Student: The target is ribosome-binding factor A from a Chloroflexota bacterium: MTRRTKQVGALIQKVIAEIVQKKIKNPFLSDYLISITDVDISKDFSSAKIYISYVPHDDEEEKIIDTLQKSEGFFRKELSNEIRLKKIPKLNFILDKTNFNVAKIEKLIKELPNNSESL

The starting design is a 65-residue minibinder: NNLKKKLIEQHKVYLRLKRAIKKYPKKVSKELLRFYKHAKLIYEKMIRRFKDDPDFFEALKKLAQ

A model of the two together, with the target as the first chain:
């Protein structure tokens, strides 16, 4: 990843996060705290992967991602207003693999070594 | 507020994760560290979203005790 793609990716992450926090008007999304955890922009700036996490956790992952993806045009318009780029990348919203998951976190904690001196 | 209630429950898991990492710092997997890093970002967003709600922060403080 070049210095330019890292800089542009960081700018996109900041702007998308602000749009999600302040400008989302979709009532379904307003019941969630949505975070942008990473942005991976292509070398030619034609596309960007937007990694998403959200809370509270429920079974609505697909609907959340689909709703964000259907809003791509809005996000791209807002990006064009905030960042001067030759072209605004296509956006692909992807659930972060480390999205908060209570059951998985508790399992991983249990797998940590315990010092059971009573042994 | 249903969102705040659910965020308080999630914060309990974050605190357990934080304590576990502190107790076993050399044995924490990369996967668990990614969850911890992610949970910290969520906590920071939670603080910013509800900065004007002192009752919410008091509830969070009680959990940390």
């Amino acid at each position: 990843m070049t210095r330019r793609t890292k800089q542009v990716g960081a700018l996109i992450q900041k702007v998308i996060a602000e749009i999600v926090q302040k400008k989302i008007k979709n009532p379904f999304l307003s019941d969630y705290l949505i975070s942008i955890t990473d942005v991976d922009i292509s070398k030619d700036f034609s596309s960007a992967k937007i990694y998403i996490s959200y809370v509270p956790h429920d079974d609505e992952e697909e609907k959340i991602i689909d709703t964000l993806q259907k809003s791509e045009g809005f996000f791209r318009k807002e990006l064009s207003n905030e960042i001067r780029l030759k072209k605004i990348p296509k956006l692909n919203f992807i659930l972060d693999k480390t999205n908060f998951n209570v059951a998985k976190i508790e399992k991983l904690i249990k797998e940590l070594p315990n010092n059971s001196e009573s042994l | 507020n249903n969102l705040k209630k659910k965020l308080i429950e999630q914060h309990k898991v974050y605190l357990r994760l934080k304590r576990a990492i502190k107790k076993y710092p050399k044995k924490v997997s990369k996967e668990l560290l990614r969850f911890y890093k992610h949970a910290k970002l969520i906590y920071e967003k939670m603080i910013r979203r509800f900065k004007d709600d002192p009752d919410f922060f008091e509830a969070l403080k009680k959990l940390a005790q």

Where do they meet?

Tutor: Two binder helices and their connecting loop cover a target helix bearing I105, L108, I109 and L112, along with strands bearing L33, S35, T37 and V55. All structures and outcomes here come from prediction, not measurement.

Student: What does L to F at position 32, in the binder's second helix, do?

Tutor: Predicted affinity decreases sharply. Leucine rests against the target's L108 and L112, whereas the phenylalanine variant cannot be placed reliably. The ring may be too bulky.

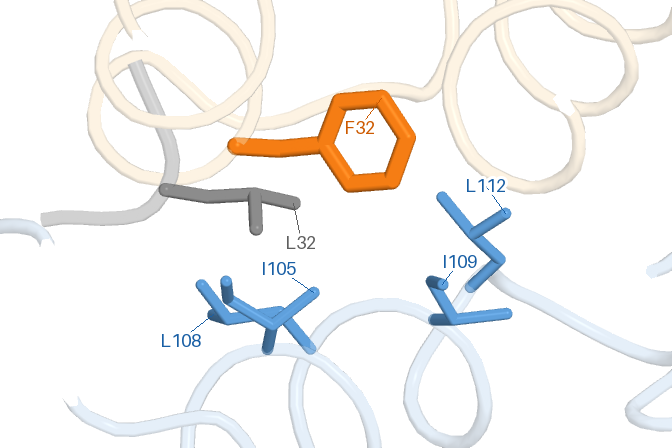
L to F at position 32, with the old side chain gray, the new one orange, and target I105, L108, I109 and L112 blue. The close-ups each come from a single predicted structure, whose polar contacts are dashed; the text goes by what most predictions agree on, which may be fewer bonds.

Student: And R to Y at position 34, in the same helix?

Tutor: Predicted affinity is about unchanged. Arginine grazes the target's T98; tyrosine contacts it more fully and hydrogen bonds to target D96, without evident benefit. The starting design remains the running best.

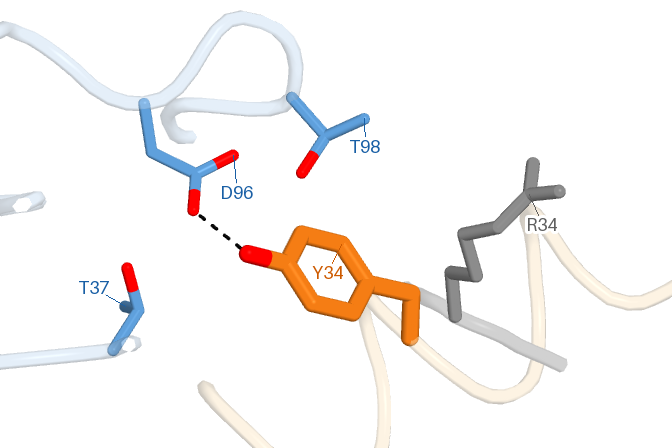
R to Y at position 34, with target T37, D96 and T98.

Student: What about H to V at position 38, a turn along?

Tutor: This is a better predicted binder and becomes the running best. Histidine hydrogen bonds to the target's S53 and T98 backbone; valine gives up those bonds and nestles against T37, T98 and N99. Binder R34 also gains a salt bridge to target D96. A compact nonpolar group may fit better here.

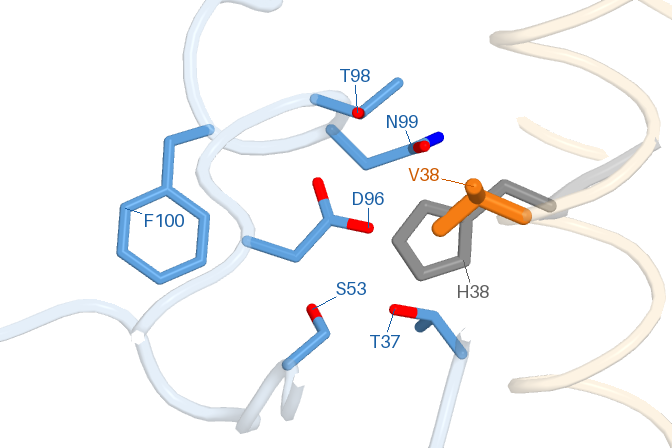
H to V at position 38, with target T37, S53, T98 and N99.

Student: How does L to I at position 41, also in the second helix, fare?

Tutor: Predicted affinity increases, and the change is kept. Both side chains touch the target's T37, so the contacts alone don't explain it. Isoleucine's branch near the backbone may suit that surface.

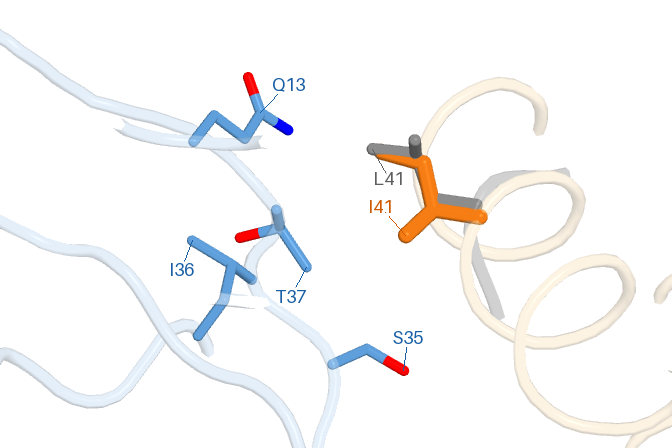
L to I at position 41, with target Q13, S35, I36 and T37.

Student: What happens with L to P at position 32?

Tutor: It is expected to be a far weaker binder. Proline keeps the target's L108 but loses L112, and binder L17 and A20 lose contacts with the target helix. Lacking a backbone amide hydrogen, proline probably distorts its own helix.

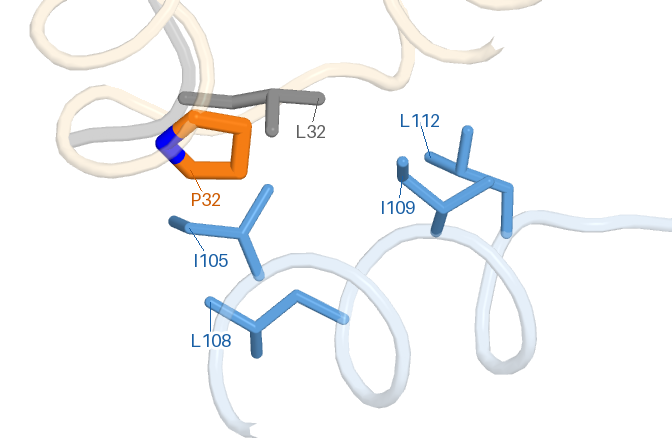
L to P at position 32, with target I105, L108, I109 and L112.

Student: And R to L at position 16, in the first helix?

Tutor: The two are about level by the score, so arginine stays. Its salt bridge with the target's E106 gives way to faint contact with E106 and I109, suggesting the bridge is dispensable.

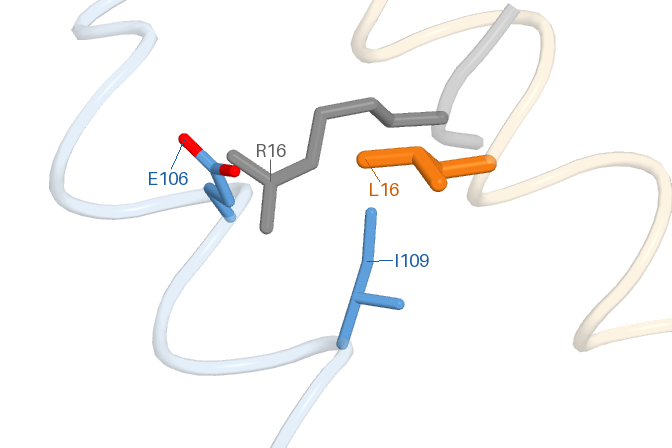
R to L at position 16, with target E106 and I109.

Student: The next round has L to V at position 7, in the same helix. What follows?

Tutor: It is a poorer predicted binder. Both residues touch the target's L33 and V55, though binder L3 shifts from target V55 to D31. The shorter valine may fill this greasy patch less well.

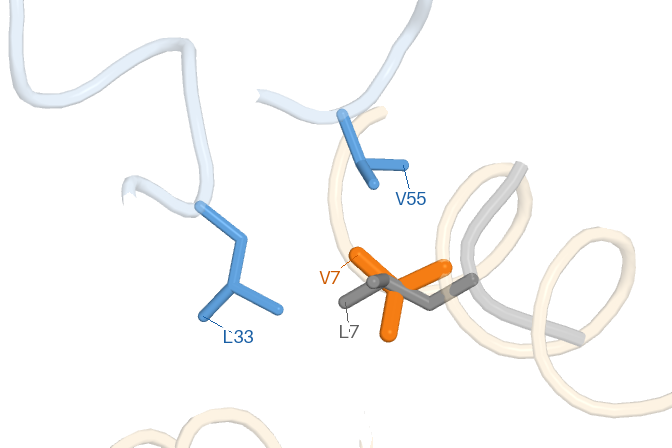
L to V at position 7, with target L33 and V55.

Student: What about I to T at position 21, late in that helix?

Tutor: Predicted affinity holds steady, and isoleucine stays. Neither residue makes lasting contact with the target, which may be why a polar group is tolerated.

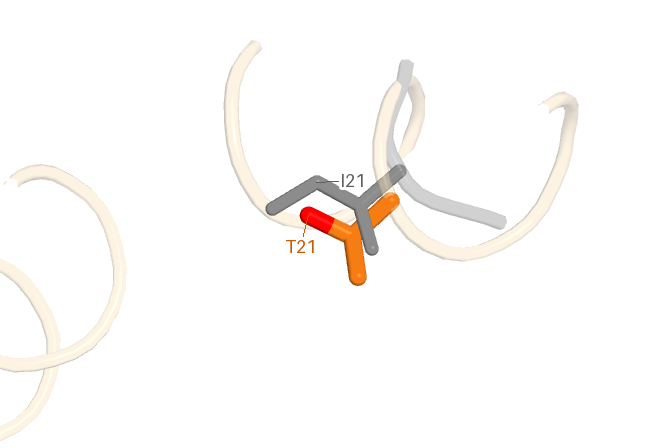
I to T at position 21, with no target residue near enough to draw.

Student: And K to D at position 45, in the second helix?

Tutor: That is predicted to stabilize the complex, and joins V38 and I41 in the running best. Lysine reaches the target's Q21, L33 and A17 backbone. Aspartate keeps L33 and hydrogen bonds to target S35, whose hydroxyl plausibly suits a short acceptor.

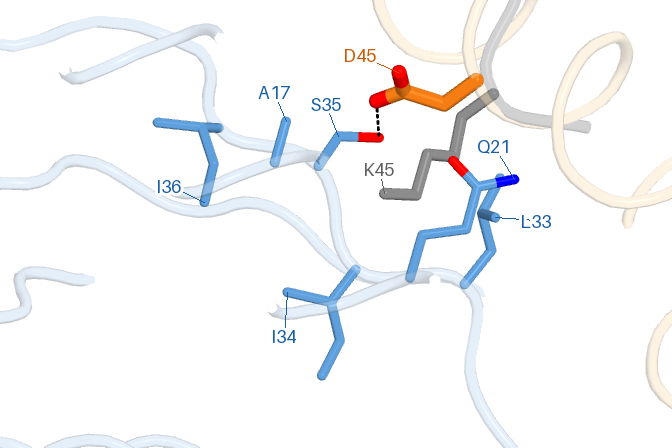
K to D at position 45, with target A17, Q21, L33 and S35.

Student: What does K to Q at position 27, in the loop, do?

Tutor: It makes little difference to predicted affinity, so lysine stays. Glutamine loses the target's P113 and E117 but retains L112 and a hydrogen bond from its own backbone to N115. The positive charge seems unnecessary.

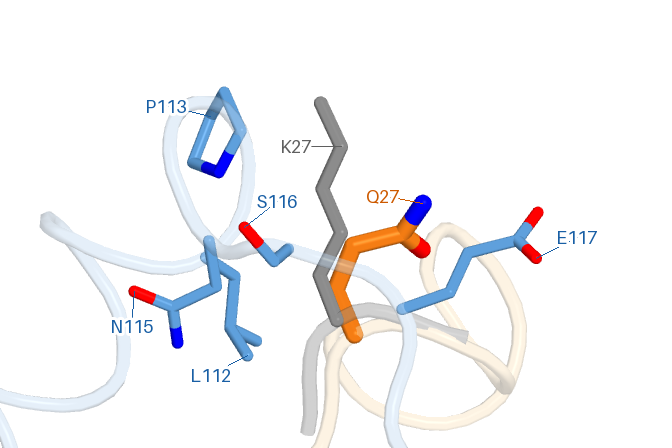
K to Q at position 27, with target L112, P113, N115 and E117.

Student: How about Q to E at position 10, in the first helix?

Tutor: It is inferior by the score. Glutamine skims the target's V55, H57 and N99, while glutamate settles against V55, and the binder's loop loses hydrogen bonds to target P113 and S118. A charge beside nonpolar valine may be costly.

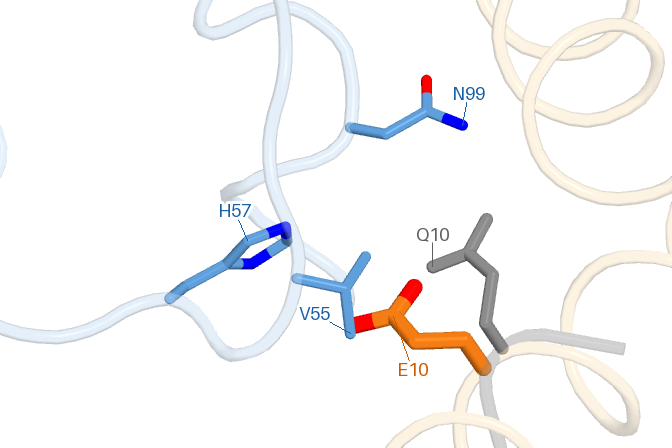
Q to E at position 10, with target V55, H57 and N99.

Student: And R to L at position 16, now that the binder carries D45?

Tutor: Predicted affinity again hardly moves, and the change is not kept. Leucine trades the salt bridge to target E106 for nonpolar contact with I109, perhaps an even exchange.

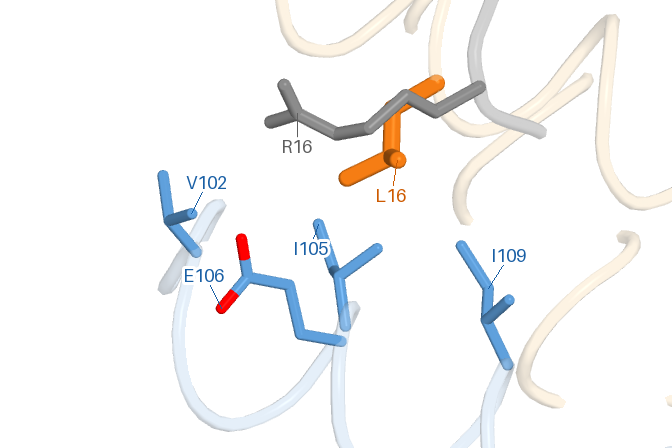
R to L at position 16, with target V102, I105, E106 and I109.

Student: What about N to R at position 2, where the first helix begins?

Tutor: It is comparable by the score, so asparagine stays. Asparagine only brushes the target's P56, and arginine finds no consistent partner.

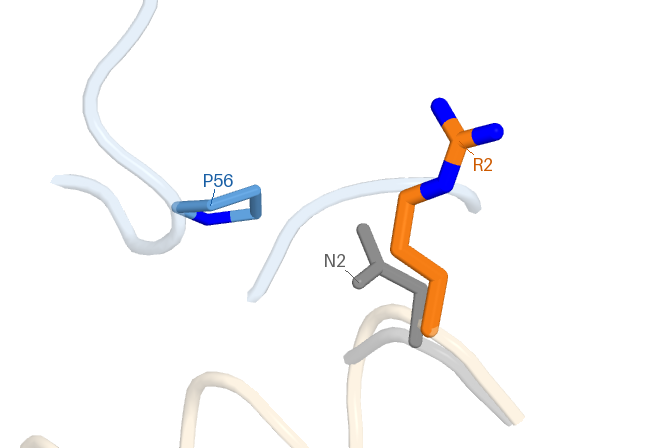
N to R at position 2, with target P56.

Student: How does L to V at position 7 fare on this running best?

Tutor: Predicted affinity decreases again. The target's L33 and V55 remain in contact with it, though binder D45 loses target L33. Both rounds suggest that leucine's extra reach matters.

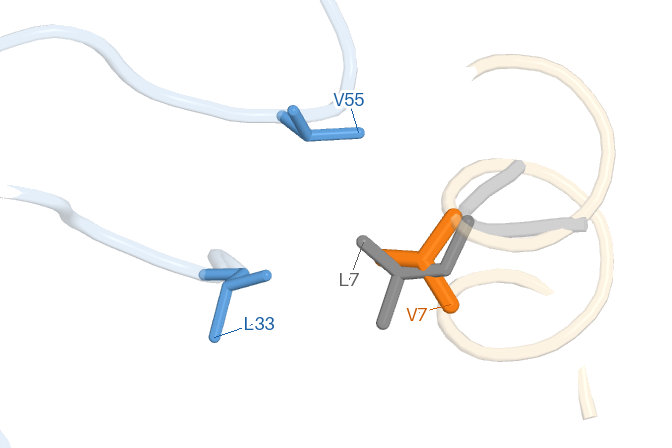
L to V at position 7, with target L33 and V55.

Student: And N to Y at position 2?

Tutor: It is expected to bind about equally well and is not carried forward. Tyrosine lies against the target's P56 more fully than asparagine does, but this peripheral contact seems to add little.

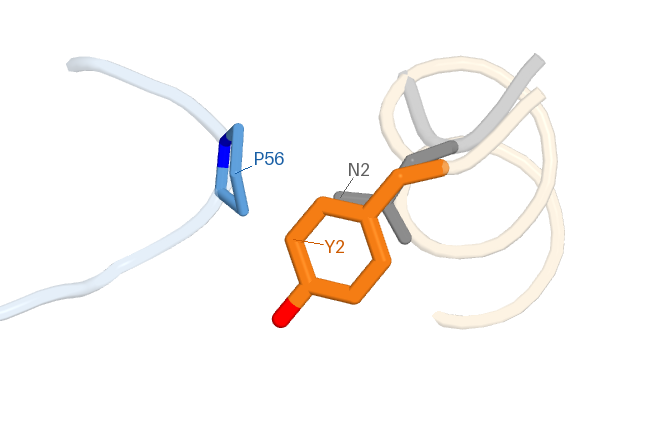
N to Y at position 2, with target P56.

Student: What comes of R to Y at position 49, in the second helix?

Tutor: The change is predicted to destabilize the complex. Arginine hydrogen bonds to the target backbone at S30 and Y32. Tyrosine keeps contact with target L33 and adds Q21, but loses those bonds, which probably matter more.

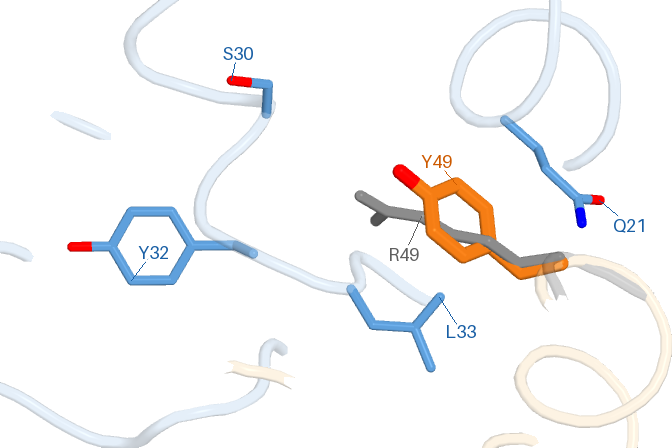
R to Y at position 49, with target Q21, S30, Y32 and L33.

Student: And K to R at position 26, in the loop?

Tutor: Predicted affinity is much the same, so lysine stays. Both touch the target's E117 and pair backbone to backbone with S118, a bond that needs no particular side chain.

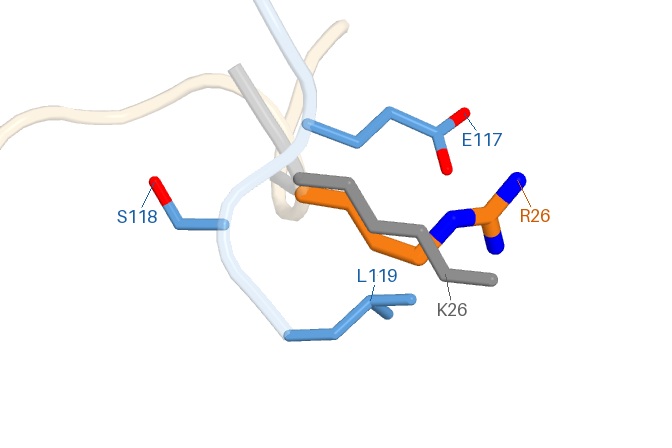
K to R at position 26, with target E117, S118 and L119.

Student: Which design is best overall?

Tutor: The one combining H to V at position 38, L to I at position 41 and K to D at position 45: NNLKKKLIEQHKVYLRLKRAIKKYPKKVSKELLRFYKVAKIIYEDMIRRFKDDPDFFEALKKLAQ

It is a far better predicted binder than the start, and its interface is modelled with confidence.

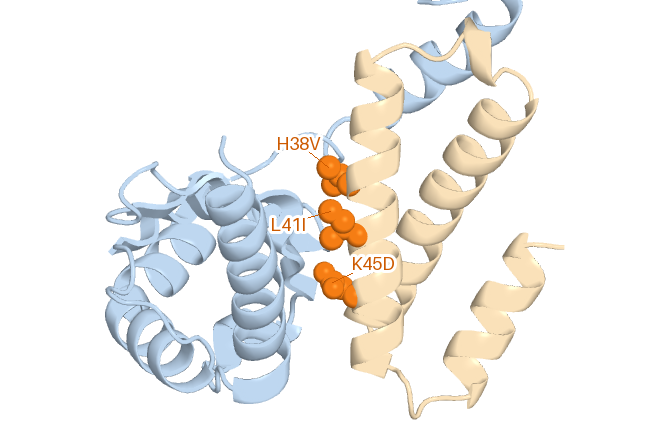
The final complex, with the target pale blue, the binder pale orange and the changed side chains as orange spheres.

Student: So what does this target want from a binder?

Tutor: The predictions favor a nonpolar face against the target helix from V102 to L112, supplied here by binder V13, L17, A20, Y24, L32 and F35. Of those, only position 32 is varied, and leucine far outdoes phenylalanine and proline.

The predicted gains lie along the target's strands: compact, branched side chains at binder positions 38 and 41 beside target T37, and a short hydrogen bond acceptor at 45 for target S35. The predictions also favor keeping leucine at 7 against target L33 and V55, neutral glutamine at 10, and arginine at 49 to reach the target backbone. They argue against valine at 7, glutamate at 10 and tyrosine at 49, while the changes tried at binder positions 2, 16, 21, 26, 27 and 34 matter little.